Client: How does a binder cover a hydrophobic patch ringed by acidic side chains, glycine-containing loops and a basic tail? That is the problem posed by this site on a phage tail assembly protein from Pseudomonadaceae.

Target: MTSDFLAGLGLSEAERGRIQDLGDSLRVTLLAPITYRHSKLEGERTLTELSLVKTLKGKHLKAMDQAGSGGIAQSLALVGALAGVPAQAMDELDARDMEVVLAVVEPFLPKPRRTGMS

Starting 80-residue minibinder: SARQRYIDFVRFLASVFLLRLRRLADELRTATPGEARDIRERERALTAMIRDRIAKLEAAGASTRDLEAELAELEGRLSQ

The two are predicted to dock like this:
Amino acid sequence: MTSDFLAGLGLSEAERGRIQDLGDSLRVTLLAPITYRHSKLEGERTLTELSLVKTLKGKHLKAMDQAGSGGIAQSLALVGALAGVPAQAMDELDARDMEVVLAVVEPFLPKPRRTGMS
Amino acid sequence: SARQRYIDFVRFLASVFLLRLRRLADELRTATPGEARDIRERERALTAMIRDRIAKLEAAGASTRDLEAELAELEGRLSQ
Repeated sequence: MTSDFLAGLGLSEAERGRIQDLGDSLRVTLLAPITYRHSKLEGERTLTELSLVKTLKGKHLKAMDQAGSGGIAQSLALVGALAGVPAQAMDELDARDMEVVLAVVEPFLPKPRRTGMS
Repeated sequence: SARQRYIDFVRFLASVFLLRLRRLADELRTATPGEARDIRERERALTAMIRDRIAKLEAAGASTRDLEAELAELEGRLSQ
């Protein structure tokens, strides 16, 4: 069932193997773990996977808008918001991992306002 | 503006998918028959995603000429 979702995204067999559909979220195992400072109190965290919620809310779109212009910045902000990971940590994401993450979130992206798309 | 931010994001997605398509074209040069079958399935998916992004950019009034040229180049390579 969940494999139908992934089949249309142009992913290799190895890439599909790193994605788990958990129902309300997707878990993507990273090729290159990322390390970031969670808070001053907790120090650094290392992530070996990202758990991306499938439901976009206003806060996710707001994070994307606040990143300013530029598709890279917008994409990193969106992915970070969906994963609950600080935007600065997303600067450490391997480009190959970013490609897979963008492919899997693309189906969940909202359409623009009705002016251009209705 | 919200329209320009949408255009920037959709254009970036198209460029990422084109990069992936270019790698498929490179991989096809040395693929076994089984690998080639997988590559062609992935090519069809990426091409569809790219074309959808191009159509969305056109509907938003953005230029798509460079993206179309790159897609045509890669489709030519993959059809050989």

Consultant: The binder's first helix lays hydrophobic side chains across the patch, with arginines reaching the flanking acids, while its second helix meets the loops. Every structure and binding effect here, however believable, is computed rather than measured.

Client: Take tyrosine 6 to phenylalanine, in the first helix. The tyrosine rests on target Pro112.

Consultant: Predicted binding is weaker. The ring still meets Pro112, but binder Arg5 and Phe9 lose contacts with target Gln74. The hydroxyl may help indirectly.

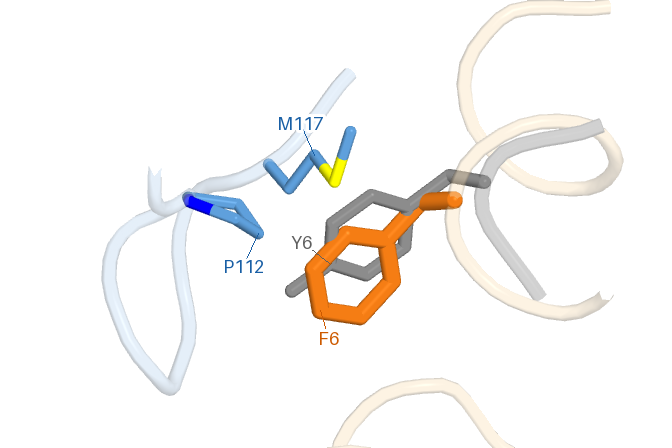
Tyrosine 6 to phenylalanine near target Pro112 and Met117, with the old side chain gray, the new one orange and target residues blue. These views use one predicted model apiece and draw its polar contacts as dashes; the discussion ignores those that don't recur across predictions.

Client: What about arginine 5 to threonine with aspartate 8 to threonine? The arginine forms a salt bridge with target Asp65, and the aspartate grazes target Ser69 to Gly71 and Gln74.

Consultant: This mutant is predicted to bind more weakly. The binder shifts, both threonines settle against target Met64, and the salt bridge disappears. The new packing probably cannot replace it.

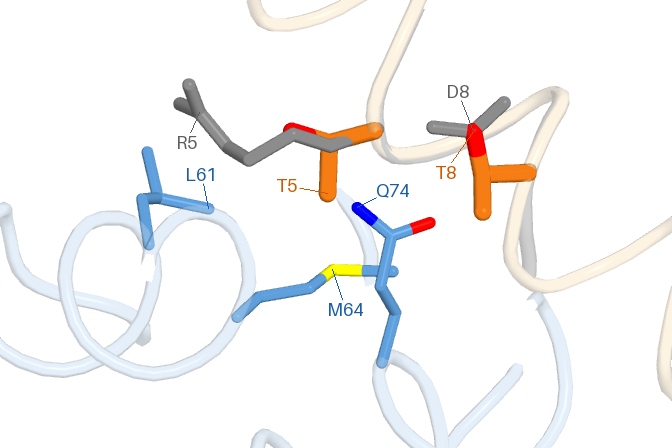
Arginine 5 and aspartate 8 to threonine near target Leu61, Met64 and Gln74, with the old binder overlaid on the new pose.

Client: And aspartate 26 to glutamate, a first-helix position with no lasting target contact?

Consultant: Modelled binding weakens. Glutamate finds no partner either, and binder Phe9 loses target Gln74. The contacts offer no clear explanation.

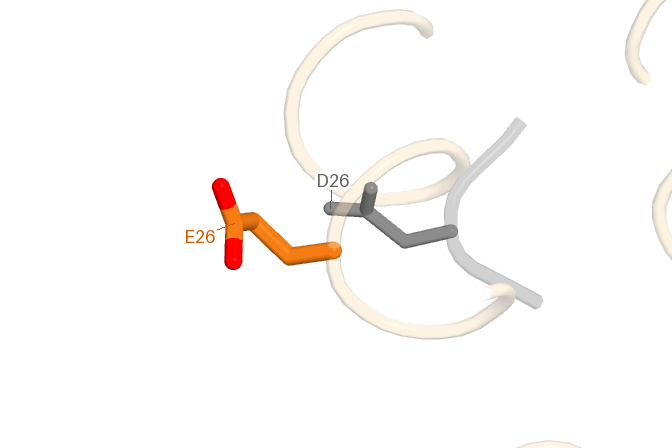
Aspartate 26 to glutamate, with no target residue nearby.

Client: In the second helix, consider aspartate 38 to tryptophan with arginine 42 to asparagine. Only the arginine engages the target, lying along Gly10, Leu11 and Ser12 and hydrogen-bonding to Gly10's backbone.

Consultant: The prediction is weaker binding. Neither new residue holds the target, and the binder moves. Losing arginine's grip on the loop is a plausible cause, though tryptophan may contribute.

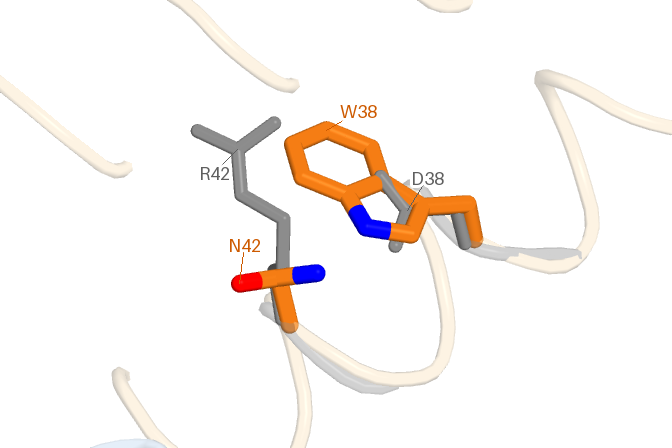
Aspartate 38 to tryptophan and arginine 42 to asparagine, with the old binder overlaid on the new pose and no target residue nearby.

Client: What of arginine 5 to lysine with aspartate 8 to glutamate? Again, the arginine pairs with target Asp65 and the aspartate skims the loop around target Gly70.

Consultant: Predicted binding is stronger, so this becomes the incumbent, the design on which further mutations are made. Lys5 hydrogen-bonds to the backbones of target Asp65 and Ala67, and Glu8 to target Gln74. Lysine's amine suits exposed carbonyls and glutamate reaches farther than aspartate, so either could be responsible.

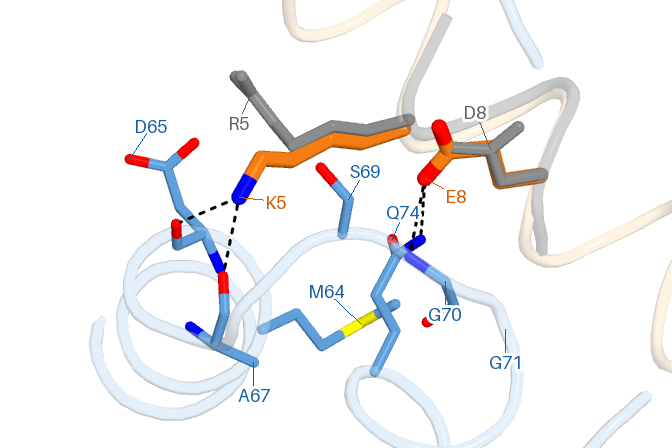
Arginine 5 to lysine and aspartate 8 to glutamate near target Asp65, Ala67, Gly70 and Gln74.

Client: Next is leucine 13 to glutamate with phenylalanine 17 to isoleucine. In the first helix, the leucine touches target Leu102 and Glu106, and the phenylalanine target Ala103 and Glu106.

Consultant: Much weaker binding is predicted. Glu13 lies against target Leu109, and Ile17 keeps only Glu106. A charge on a hydrophobic surface and the loss of a broad ring are both likely costs.

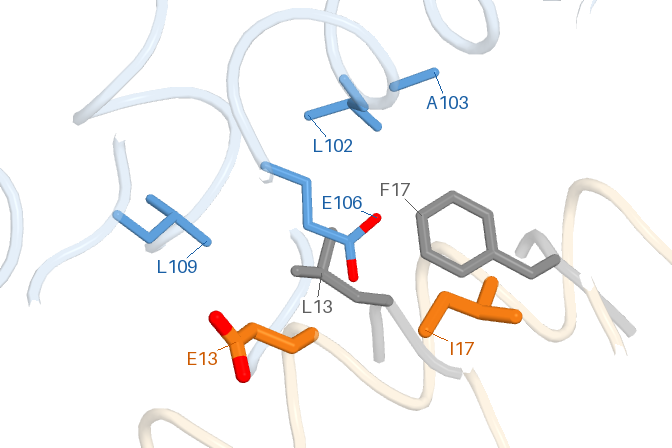
Leucine 13 to glutamate and phenylalanine 17 to isoleucine near target Leu102, Ala103, Glu106 and Leu109.

Client: And alanine 45 to serine with alanine 59 to glycine? In the second helix, the former sits on target Gly8 and the latter brushes target Arg114.

Consultant: Computed binding is far weaker, and no reliable arrangement of the complex emerges. Both mutations lower helix propensity, which might unsettle the binder.

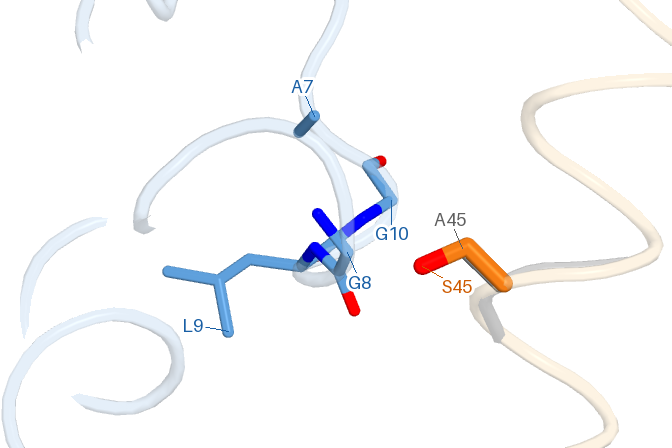
Alanine 45 to serine near target Ala7 to Gly10, with the mutant overlaid on the earlier pose.

Client: Suppose lysine 5 to arginine accompanies alanine 45 to phenylalanine. The lysine holds the target backbone at Asp65 and Ala67, and the alanine meets target Gly8.

Consultant: Predicted binding is again much weaker, with the binder's placement uncertain. Losing lysine's bonds or accommodating the phenyl ring could be to blame.

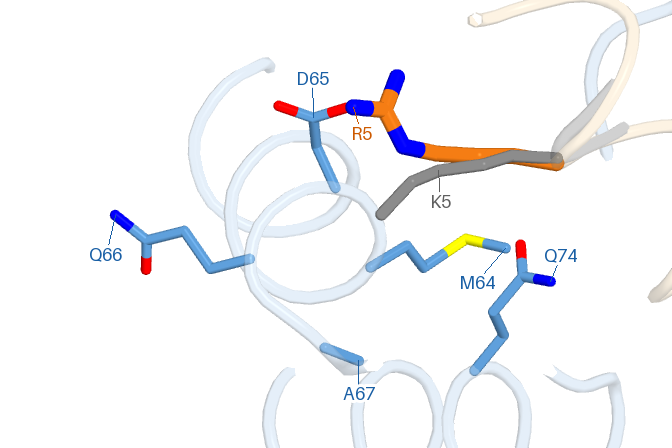
Lysine 5 to arginine near target Asp65, Ala67 and Gln74, with the mutant overlaid on the earlier pose.

Client: How about phenylalanine 12 to tyrosine with arginine 20 to valine, both in the first helix? The ring covers target Gly71, Ile72, Ser75 and Leu102. The arginine bridges target Glu15 and Glu99 and bonds to Gly10's backbone.

Consultant: The pair makes modelled binding far weaker and leaves no trustworthy complex. Valine cannot form those polar links, and tyrosine may bury a hydroxyl unfavorably.

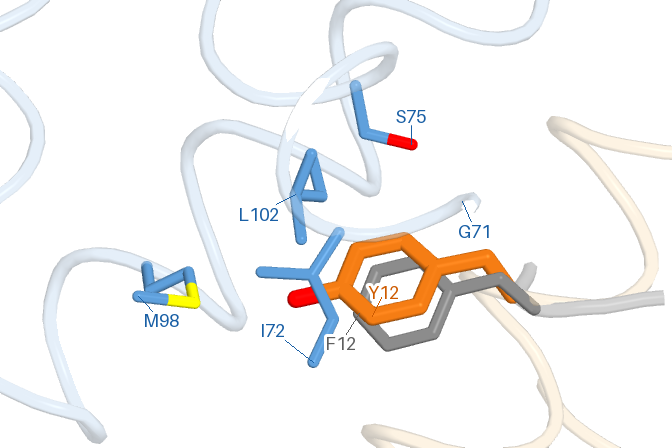
Phenylalanine 12 to tyrosine near target Gly71, Ile72, Ser75, Met98 and Leu102.

Client: What does arginine 53 to lysine do? This second-helix arginine forms a salt bridge with target Glu106.

Consultant: It gives stronger predicted binding and joins the incumbent. Lysine keeps both the bridge and the packing against Glu106, so the contacts do not explain the gain.

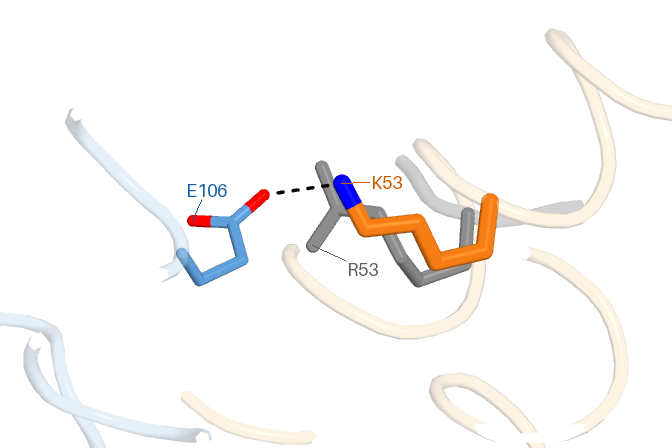
Arginine 53 to lysine beside target Glu106.

Client: Now phenylalanine 12 to leucine with arginine 20 to proline. The ring sits on target Gly71, Ile72 and Ser75, and the arginine still links target Gly10, Glu15 and Glu99.

Consultant: Binding is expected to be far weaker, with no dependable placement. Proline removes the charge and probably disrupts the helix, while leucine may fill the ring's space poorly.

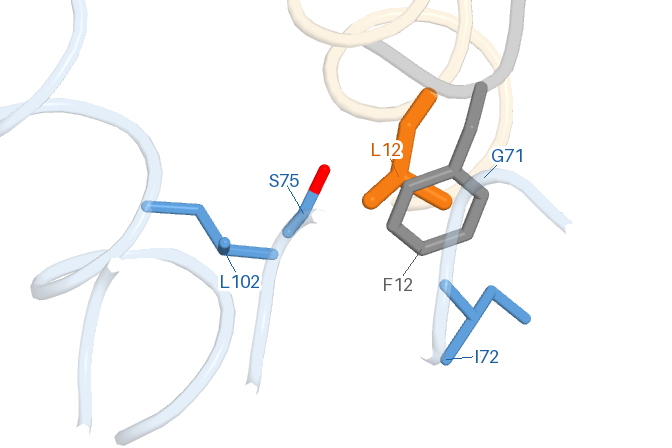
Phenylalanine 12 to leucine near target Gly71, Ile72, Ser75 and Leu102.

Client: And alanine 45 to asparagine alone, where the methyl group meets target Gly8?

Consultant: Predicted binding weakens sharply. Asparagine only skims target Ala7 and Gly10, and binder Arg42 loses its packing on Gly10. The amide seems to fit this loop poorly.

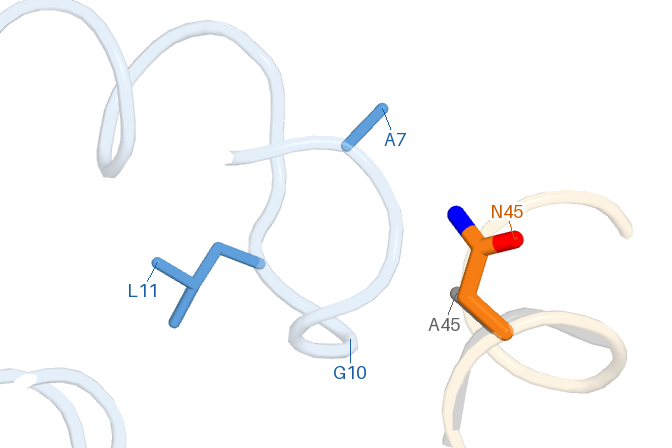
Alanine 45 to asparagine near target Ala7, Gly10 and Leu11, with the old binder overlaid on the new pose.

Client: Consider glutamate 8 to glutamine with lysine 53 to arginine. The glutamate now bonds to target Gly70's backbone, and the lysine pairs with target Glu106.

Consultant: The result is much weaker computed binding. Gln8 meets target Gly71 and Gln74 and Arg53 keeps the bridge, but binder Lys5 trades its backbone bonds for a salt bridge with target Asp65. That trade may compound the reversal at position 53.

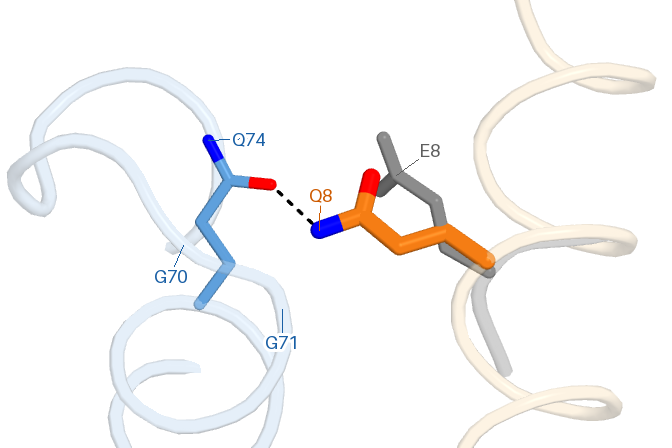
Glutamate 8 to glutamine near target Gly70, Gly71 and Gln74, with the old binder overlaid on the new pose.

Client: What about arginine 23 to histidine? This first-helix arginine pairs with target Glu99.

Consultant: Predicted binding is far weaker. Histidine makes no lasting contact, the binder shifts, and its Lys5 loses its backbone bonds. A shorter, mostly neutral side chain probably cannot hold Glu99.

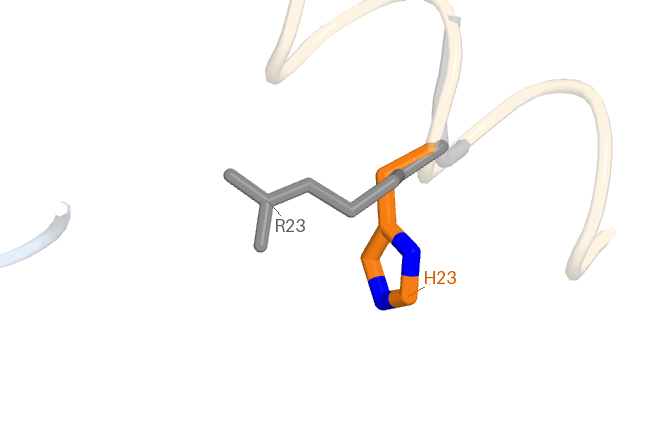
Arginine 23 to histidine, with the old binder overlaid on the new pose and no target residue nearby.

Client: And leucine 46 to phenylalanine, in the second helix? The leucine lightly touches target Leu9 and Gly10.

Consultant: Modelled binding comes out much weaker. The ring merely grazes Gly10, yet the binder moves and its Lys5 again loses its backbone bonds. The added bulk may alter how the helices sit.

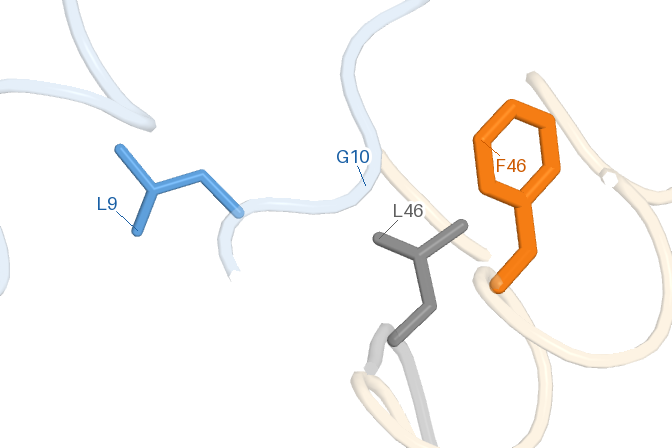
Leucine 46 to phenylalanine near target Leu9 and Gly10.

Client: How does lysine 56 to glutamate fare? Farther along that helix, the lysine brushes target Glu106, Pro110, Lys111 and Pro112.

Consultant: Predicted binding is stronger, and the incumbent takes this mutation. Glu56 rests on target Pro112, and binder Asp52 gains a salt bridge with target Lys111. A better charge match with the basic tail apparently outweighs repulsion from nearby target Glu106.

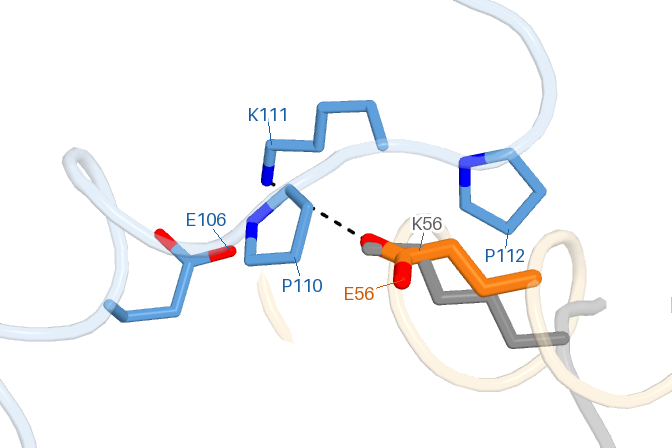
Lysine 56 to glutamate near target Glu106, Pro110, Lys111 and Pro112.

Client: What of alanine 45 to histidine, at the contact with target Gly8?

Consultant: Predicted binding is about the same, so alanine stays. Histidine keeps Gly8 and bonds to target Ala7's backbone, while binder Arg20 loses its bond to target Gly10. Gains and losses may cancel, and size alone does not seem to govern this position.

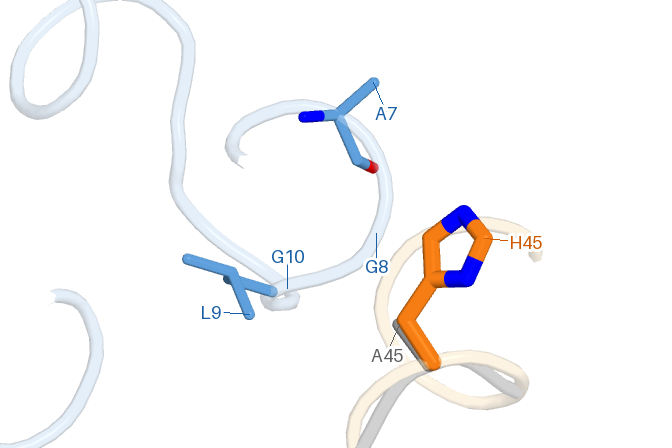
Alanine 45 to histidine near target Ala7 to Gly10.

Client: And alanine 2 to serine, at the start of the first helix? The alanine touches target Asp65 and makes a backbone hydrogen bond to it.

Consultant: Computed binding is essentially unchanged, and the incumbent stands. Serine also bonds to Asp65, probably an even exchange, despite added bonds to target Gln74 elsewhere.

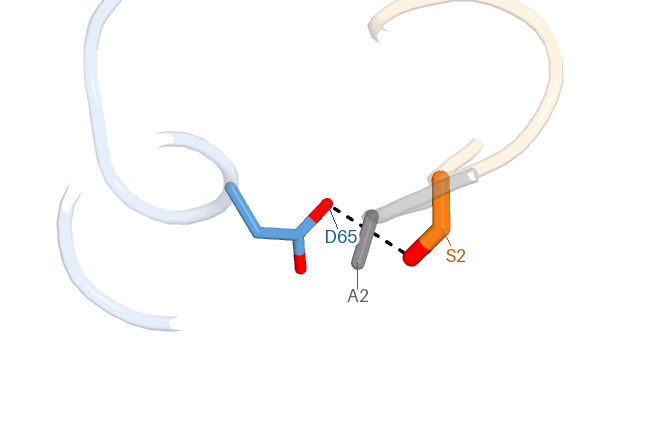
Alanine 2 to serine beside target Asp65.

Client: Which design comes out best?

Consultant: The one carrying arginine 5 to lysine, aspartate 8 to glutamate, arginine 53 to lysine and lysine 56 to glutamate. Its predicted binding is far stronger than the starting design's, and its interface is modelled with confidence.

Final design: SARQKYIEFVRFLASVFLLRLRRLADELRTATPGEARDIRERERALTAMIRDKIAELEAAGASTRDLEAELAELEGRLSQ

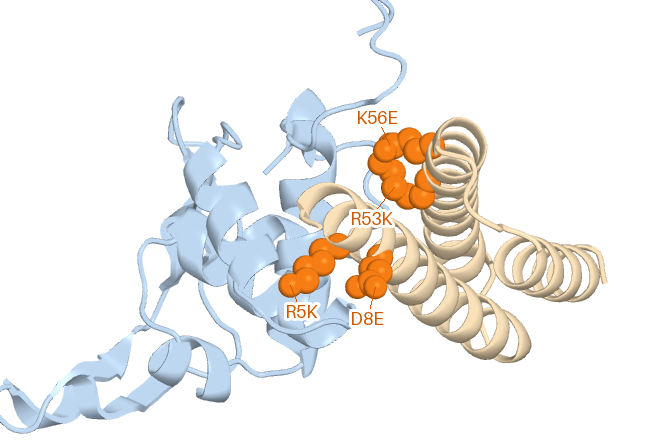
The final complex, with the target pale blue, the binder pale orange and the side chains that differ from the start as orange spheres.

Client: So what does this target want from a binder?

Consultant: The predictions favor a hydrophobic center of binder Phe9, Phe12, Leu13 and Phe17, covering target Met64, Ile72, Leu78, Leu102, Ala103 and Leu109. Beside it, they favor long cations: binder Arg20 and Arg23 at target Glu99, and binder Arg42 along the target's Gly10 loop. Of these binder residues, only Arg23 is mutated alone, so the case for the others rests on contacts and paired mutations.

At the rim, they favor binder Lys5 and Glu8 together, bonding to exposed target backbone, lysine over arginine at 53 against target Glu106, and glutamate at 56 facing the basic tail. Binder position 45 accepts alanine or histidine, both of which keep contact with target Gly8.

They disfavor asparagine at binder position 45, phenylalanine at 46, and mutants that shorten the interface arginines or put charge in the hydrophobic center. Even conservative mutations, as at binder Tyr6 and Asp26, can weaken predicted binding.